# An antibody Fv against a glutaredoxin family protein

A loop tryptophan, flanked by a tyrosine and an arginine, lay at the center of the site this Fv covered on its target, a glutaredoxin family protein. The structures, and every verdict on whether a mutation helped, hurt or left binding alone, came from computation, not measurement.

Target sequence: MSTVTVTLIGKPGCHLCDDAREAIRAVIGGLPAGAPEVRVEELSILDDAELHERYVEDIPVVLVDGRQHTYWRVDQARLRTALLEEDR

Starting design: VH: EVQLVQSGAEVKKPGESLKISCKGSGYTFTSYPIGWVRQMPGKGLEWMGYILPHADNTRYSEKFKVQVTISADKSISTAYLQWSSLKASDTAMYYCARGRSDKSNHGLLAVWGQGTLVTVSS VL: DIVMTQTPLSLSVTPGQPASISCRSSQSLLGVDGYTELHWYLQKPGQSPQLLIYEVSNRFSGVPDRFSGSGSGTDFTLKISRVEAEDVGVYYCMQDLQHPFTFGQGTKVEIK

Computed backbone of the complex, before any changes:
Amino acid sequence: MSTVTVTLIGKPGCHLCDDAREAIRAVIGGLPAGAPEVRVEELSILDDAELHERYVEDIPVVLVDGRQHTYWRVDQARLRTALLEEDR
Amino acid sequence: EVQLVQSGAEVKKPGESLKISCKGSGYTFTSYPIGWVRQMPGKGLEWMGYILPHADNTRYSEKFKVQVTISADKSISTAYLQWSSLKASDTAMYYCARGRSDKSNHGLLAVWGQGTLVTVSS
Amino acid sequence: DIVMTQTPLSLSVTPGQPASISCRSSQSLLGVDGYTELHWYLQKPGQSPQLLIYEVSNRFSGVPDRFSGSGSGTDFTLKISRVEAEDVGVYYCMQDLQHPFTFGQGTKVEIK
Repeated sequence: MSTVTVTLIGKPGCHLCDDAREAIRAVIGGLPAGAPEVRVEELSILDDAELHERYVEDIPVVLVDGRQHTYWRVDQARLRTALLEEDR
Repeated sequence: EVQLVQSGAEVKKPGESLKISCKGSGYTFTSYPIGWVRQMPGKGLEWMGYILPHADNTRYSEKFKVQVTISADKSISTAYLQWSSLKASDTAMYYCARGRSDKSNHGLLAVWGQGTLVTVSS
Repeated sequence: DIVMTQTPLSLSVTPGQPASISCRSSQSLLGVDGYTELHWYLQKPGQSPQLLIYEVSNRFSGVPDRFSGSGSGTDFTLKISRVEAEDVGVYYCMQDLQHPFTFGQGTKVEIK
């Protein structure tokens, strides 16, 4: 059984972050039977200076298993493909 | 037809300010990032940065971050590239460009403006 | 920054003959979604750049099928099966996988 972690990096009050969260939820909710389990974590650049320095101009940032998938906007079809990609 | 139409050529002196424009038509302006690309005389292409007009999100190449300001006016479907104080080394052709997809941040340079020549000399 | 290196920097081709341009990136251009973010542009003399090939091998709308792209990871190739007079100009590879987006140095293609 595989688990894929989706990390949303943003901040409170960020409208694009809200849009990204909704897109992530929609993709996860539509995954086919047999898809990996998805764990979602959400981080704020306000809570971590290294995250702020690295990501402030790109939020929202979406990572899939720690690798950057996208920034600013989520393409649901591409996120679905990333979540279904077999890592081995 | 999707078009990006840029403002006309400029001849300026060092120290002067300048704002050049890129007007988009034939598509939903706020849905696509607009990027700016510099080409110095006889040189290659350099990505400067882009803006997503929907949220006024901007991203700059570090090389250009303090040199220019990228902005947009959604009400007239226009993006801007602006200098507060021009240098002779800013002499170049400047292009705006738009992506091929309103859902992805990749392929940002599918539709190009005609270019704006900026000449800065004393 | 991802460095994009093109070879050759200049190419002189007899009309009707094939041409091949190499692009190497300093890191893999493969995204987590399985797409490889390598693109090819042509700038004809006196014109704006135009997109030829996106995501390694997909021809942009209106691009003739004599243009083809291939490669993976860090090594990519643009091929023109039969060079025509309208194909002269400077060809650039470009990546938009990560900031800052970067171009190759360009390959000038001329007719002999």

Numbering is sequential along each chain, not by an antibody scheme. Binder residues are marked VH or VL, and unmarked residues belong to the target.

At the start, CDR-H2 surrounded Trp72, while CDR-H3 ran along Tyr71, Arg73 and Asp75. CDR-L1 covered the strand residues Val64, Arg67 and His69, and acidic VL side chains met Arg78 on a helix. Each step was made on the baseline, the best design up to that point, and compared with it.

## CDR-L1 and the surroundings of Trp72

Step 1, VH Thr30Asp + VL Asp33Tyr, was predicted to impair binding severely. VH Thr30 had only grazed Arg73, whereas VL Asp33 had lain against His69 and Ala82 and formed a salt bridge with Arg78. The variant could not be placed reliably on the target. Trading that carboxylate for a bulky neutral ring was a plausible cause, though the two mutations were not separated.

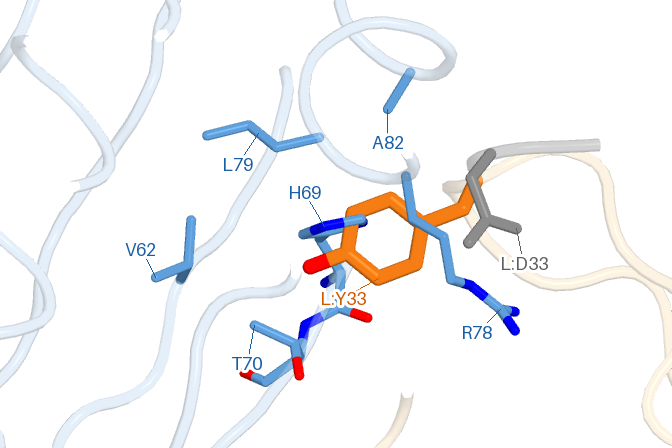
VL Asp33Tyr, laid onto the earlier design's pose, with the old side chain gray, the new one orange, and target residues including His69, Arg78 and Ala82 blue. Dashes in these pictures mark polar contacts in a single prediction; the text counts only contacts that most of the models share.

In step 2, VL Val32Ser was far inferior by the score. The valine had packed against Val64, Arg67 and His69, and the serine variant gave no trustworthy structure. A small polar side chain probably could not replace the valine's nonpolar cover over these strands.

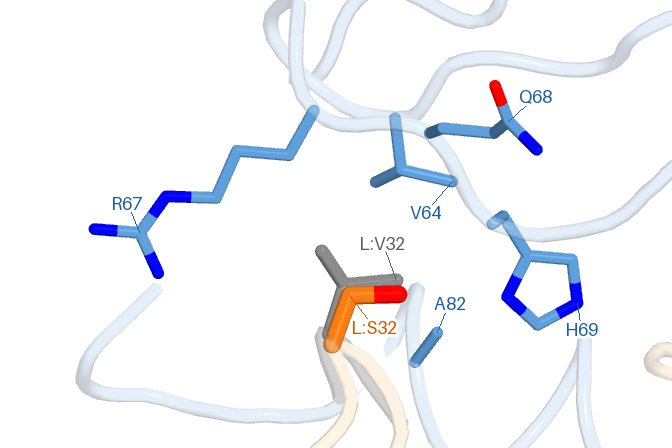
VL Val32Ser beside the target's Val64, Arg67 and His69.

VH Asn57Leu + VL Tyr35Phe, step 3, was much less likely to bind, by the model. The asparagine had rested on Trp72 and the tyrosine on Arg78. Both mutations removed polar groups while roughly preserving size, but the variant's binding position was uncertain and neither could be blamed alone.

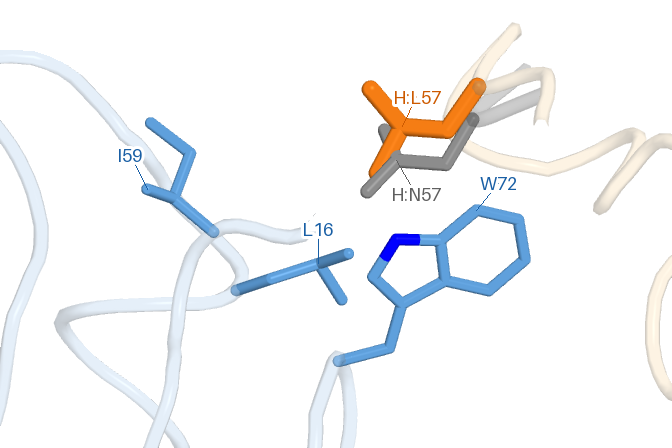
VH Asn57Leu with the target's Leu16, Ile59 and Trp72.

Step 4 introduced VH Leu52Glu, which was computed to be highly unfavorable. The leucine had packed against Trp72 and Arg73. No dependable pose emerged for the glutamate, which suggested that a nearby arginine could not make up for putting charge against the indole ring.

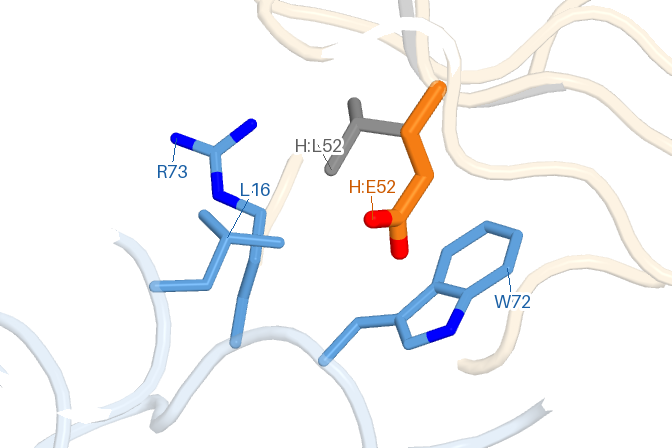
VH Leu52Glu, overlaid on the earlier design's pose, near the target's Trp72 and Arg73.

For step 5, VH Asn57Gln + VL His99Phe was predicted to destabilize the complex greatly. Glutamine lengthened the side chain next to Trp72, and phenylalanine could not supply the hydrogen bond that VL His99 had made to Tyr71. Either might have mattered, and the modelled complex was too uncertain to show new contacts.

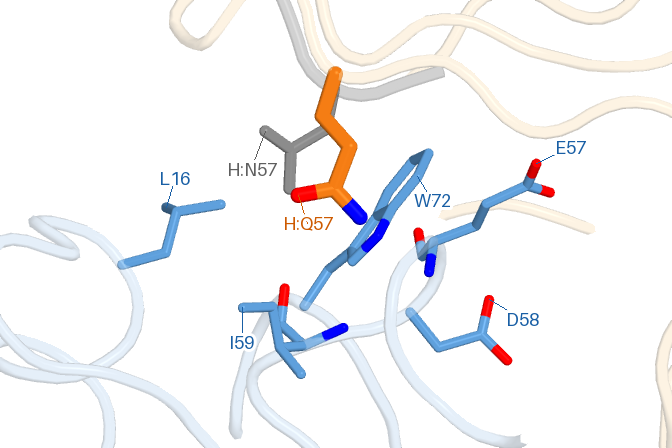
VH Asn57Gln, superimposed on the earlier design's pose, with the target's Asp58, Ile59 and Trp72.

## The rim of the site and CDR-H3

Step 6, VH His54Glu + VL Phe101His, was superior by the score and became the baseline. VH His54 had skirted Leu16 and Asp19, and the glutamate sat close to Asp19, a pairing that would ordinarily repel. VL residue 101 only brushed Tyr71 before and after. These contacts did not explain the gain.

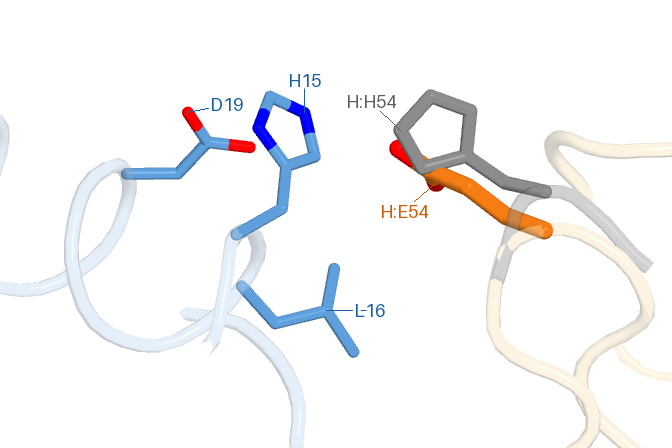
VH His54Glu facing the target's His15, Leu16 and Asp19.

VH Asn105Met, in step 7, was predicted to improve binding and was carried forward. The asparagine in CDR-H3 had packed against Tyr71 and hydrogen-bonded to its backbone. Methionine gave up that bond but stretched across Tyr71, Trp72 and Arg73, while VL Val32 regained contact with Val64. A nonpolar side chain appeared to suit this largely aromatic surface better than an amide.

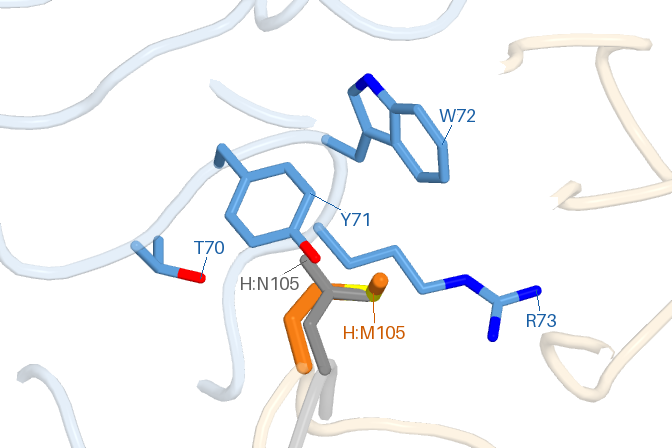
VH Asn105Met alongside the target's Tyr71, Trp72 and Arg73.

Step 8 combined VH Thr58Ile + VH Leu108Gly, a pair that was computed to be favorable and joined the baseline. VH residue 58 stayed at the fringe of Glu57 and Trp72, and the glycine lost the leucine's faint contact with Tyr71. Elsewhere, VH Lys103 gained a backbone-to-backbone hydrogen bond with Asp75. Glycine may have let CDR-H3 settle differently, but neither mutation was tested alone.

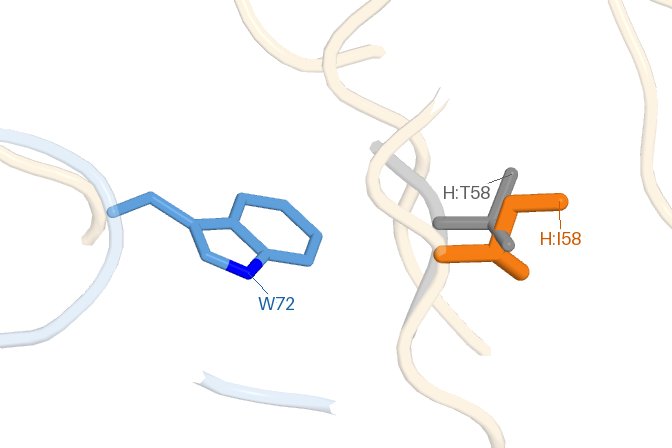
VH Thr58Ile and the target's Trp72.

## Around Tyr71, Trp72 and Arg73

In step 9, VH Ser31Asp + VL His99Tyr was markedly inferior by the score. VH Ser31 had made a backbone hydrogen bond to Arg73, which the aspartate scarcely reached. The new tyrosine kept the histidine's packing against Tyr71, hydrogen-bonded to it and also met Asp58, while VH Glu54 gained a hydrogen bond to His15. The loss at Arg73 may have outweighed these additions, or the larger ring may have fitted poorly.

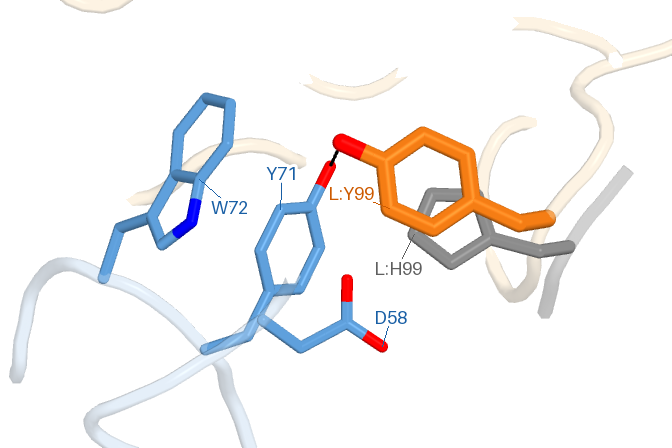
VL His99Tyr with the target's Asp58, Tyr71 and Trp72.

Step 10, VH Asn57Ile, was predicted to impair binding sharply. In this baseline the asparagine both touched Trp72 and hydrogen-bonded to the backbone of Ile59. Isoleucine packed against Leu16 and Trp72 but could not make that bond. New hydrogen bonds from VL His99 to Asp58 and from VL His101 to Tyr71 did not compensate, so the short amide seemed more valuable than extra nonpolar contact.

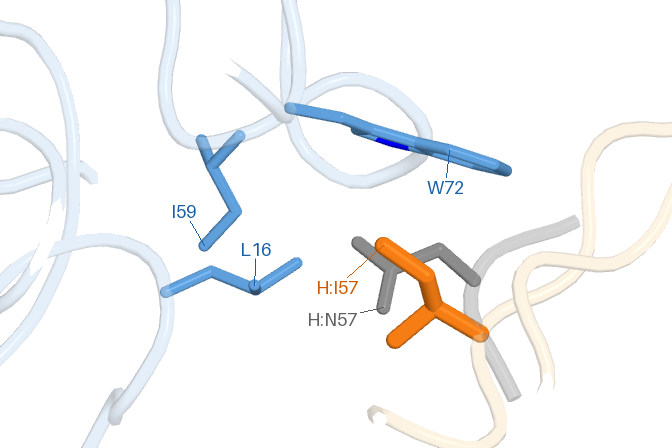
VH Asn57Ile among the target's Leu16, Ile59 and Trp72.

With VH Met105Pro, step 11, predicted binding was essentially unchanged, and the baseline kept methionine. Proline retained the contact with Tyr71 but lost those with Trp72 and Arg73. Methionine's longer reach therefore looked dispensable, and nonpolar contact with Tyr71 was the likelier advantage over asparagine.

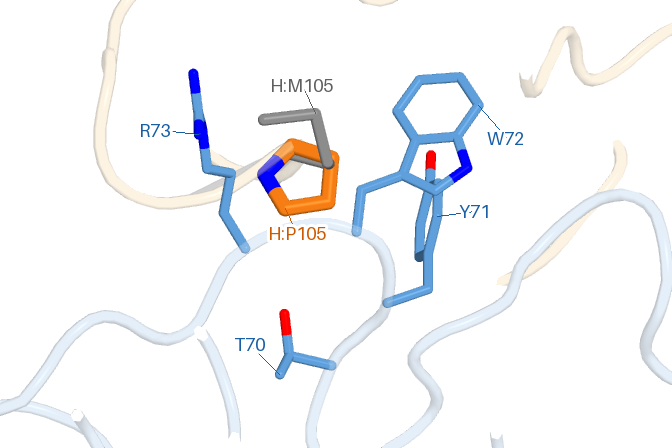
VH Met105Pro next to the target's Tyr71, Trp72 and Arg73.

Step 12 made VH Leu52Asp, which was computed to be unfavorable. Aspartate still touched Trp72 and replaced the leucine's packing against Arg73 with a salt bridge. VH Thr30 gained a backbone hydrogen bond to Arg73, while VH Lys103 lost its bond with Asp75. The ion pair probably repaid only part of the cost of removing a hydrophobic side chain.

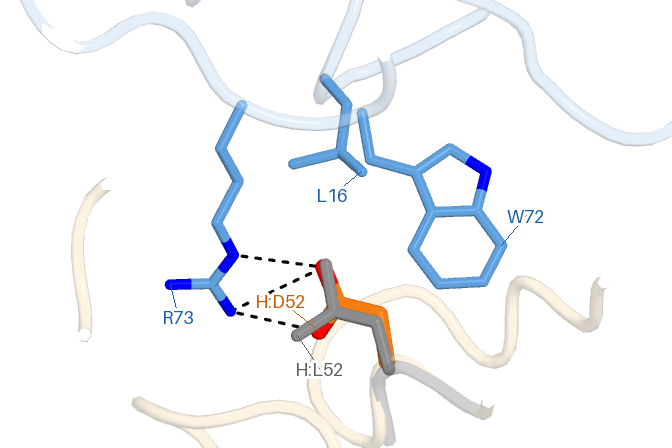
VH Leu52Asp beside the target's Trp72 and Arg73.

VH Glu54His + VH Asn57Gly, step 13, left the design far less likely to bind, by the model. In the baseline, VH Glu54 had a salt bridge with Arg73 despite remaining near Asp19, and the restored histidine made no lasting contact. Glycine lost the bond to Ile59 and most of the contact with Trp72. Packing also fell away between VH Arg59 and Asp58, and between VH Met105 and Arg73. Either mutation could have driven the decline.

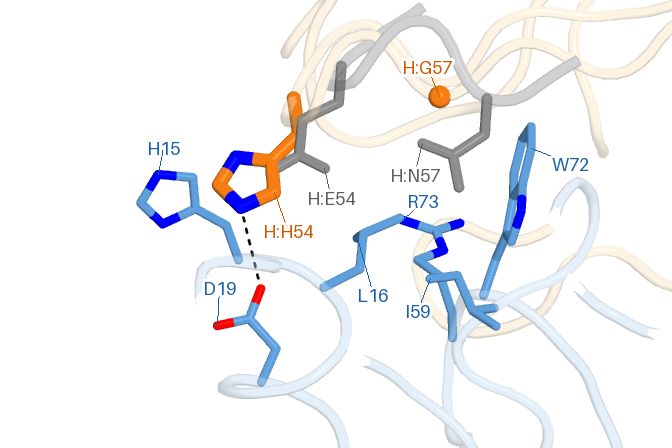
VH Glu54His + VH Asn57Gly with the target's Asp19, Ile59, Trp72 and Arg73.

In step 14, VH Leu52Gln was predicted to destabilize the complex substantially. Glutamine kept the leucine's contact with Trp72 but not with Arg73, which also lost its hydrogen bond with the VH Asp102 backbone and its packing with VH Met105. A new bond from VH His106 to the His69 backbone did not offset this. Every polar replacement of VH Leu52 had fared worse, pointing to a need for nonpolar bulk there.

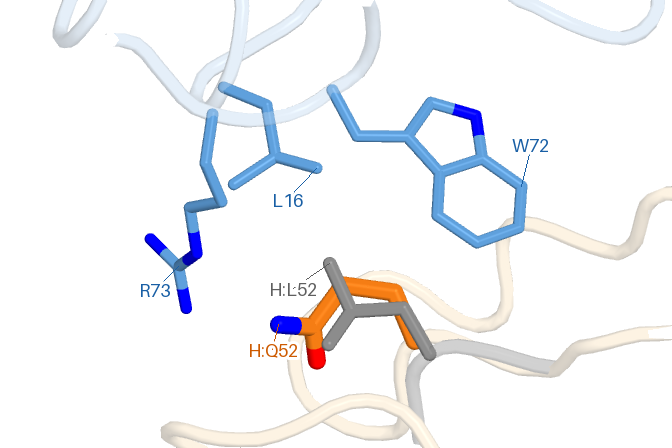
VH Leu52Gln near the target's Leu16, Trp72 and Arg73.

## The His69 strand and the Arg78 helix

Step 15, VL Val32Ser + VL Asp33Tyr, was computed to be strongly unfavorable. Serine hydrogen-bonded to His69 but gave up the valine's packing across the strands. Tyrosine only grazed Thr81, abandoning the aspartate's packing and its salt bridge with Arg78. These losses were consistent with steps 1 and 2, although only the serine had been tested alone.

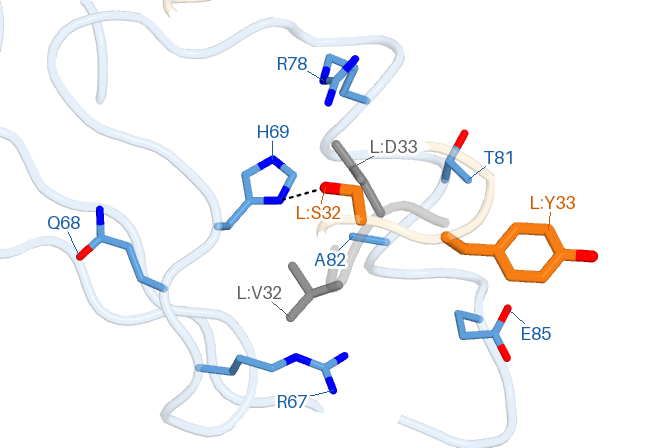
VL Val32Ser + VL Asp33Tyr with the target's Arg67, His69, Arg78 and Thr81.

## The whole interface

The best design was the baseline from step 8, carrying VH His54Glu + Thr58Ile + Asn105Met + Leu108Gly and VL Phe101His. It was far superior to the start by the score, and its interface was predicted with confidence.

Final design: VH: EVQLVQSGAEVKKPGESLKISCKGSGYTFTSYPIGWVRQMPGKGLEWMGYILPEADNIRYSEKFKVQVTISADKSISTAYLQWSSLKASDTAMYYCARGRSDKSMHGGLAVWGQGTLVTVSS VL: DIVMTQTPLSLSVTPGQPASISCRSSQSLLGVDGYTELHWYLQKPGQSPQLLIYEVSNRFSGVPDRFSGSGSGTDFTLKISRVEAEDVGVYYCMQDLQHPHTFGQGTKVEIK

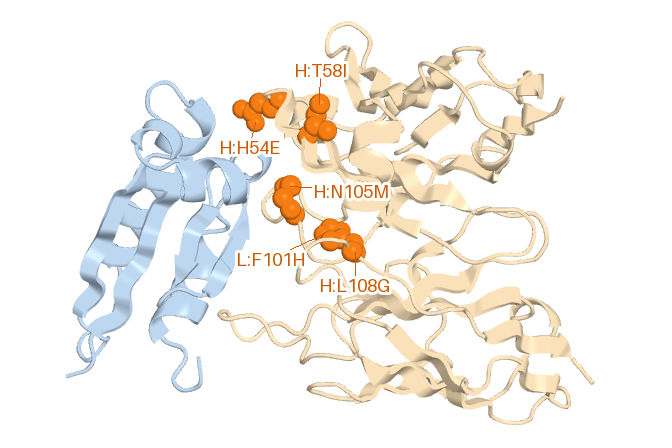
The whole final complex, with the target pale blue, the binder pale orange and the side chains that differ from the start as orange spheres.

The predictions favored nonpolar cover over the Tyr71 to Arg73 loop, with leucine at VH 52 and methionine or proline at VH 105. Beside Trp72 they favored asparagine at VH 57, whose amide reached the Ile59 backbone, and over the His69 strand they favored valine at VL 32.

Around this core, the preferred design paired opposite charges. VL Asp33, Glu37 and Glu55 met the target's Arg78, VH Glu54 met Arg73, and VH Arg59 and VH Lys65 met the acidic patch of Glu57 and Asp58. The backbones of VH Ser31 and VH Asp102 held Arg73, and that of VH Lys103 held Asp75. None of these residues was mutated alone, so their individual worth remained uncertain.

By the predictions, the changes to avoid were polar side chains at VH 52 or VL 32, replacement of VH Asn57 and, less certainly, larger aromatic rings at VL 33 or VL 99. Added hydrogen bonds or salt bridges did not make up for lost nonpolar packing at VH 52 or VL 32.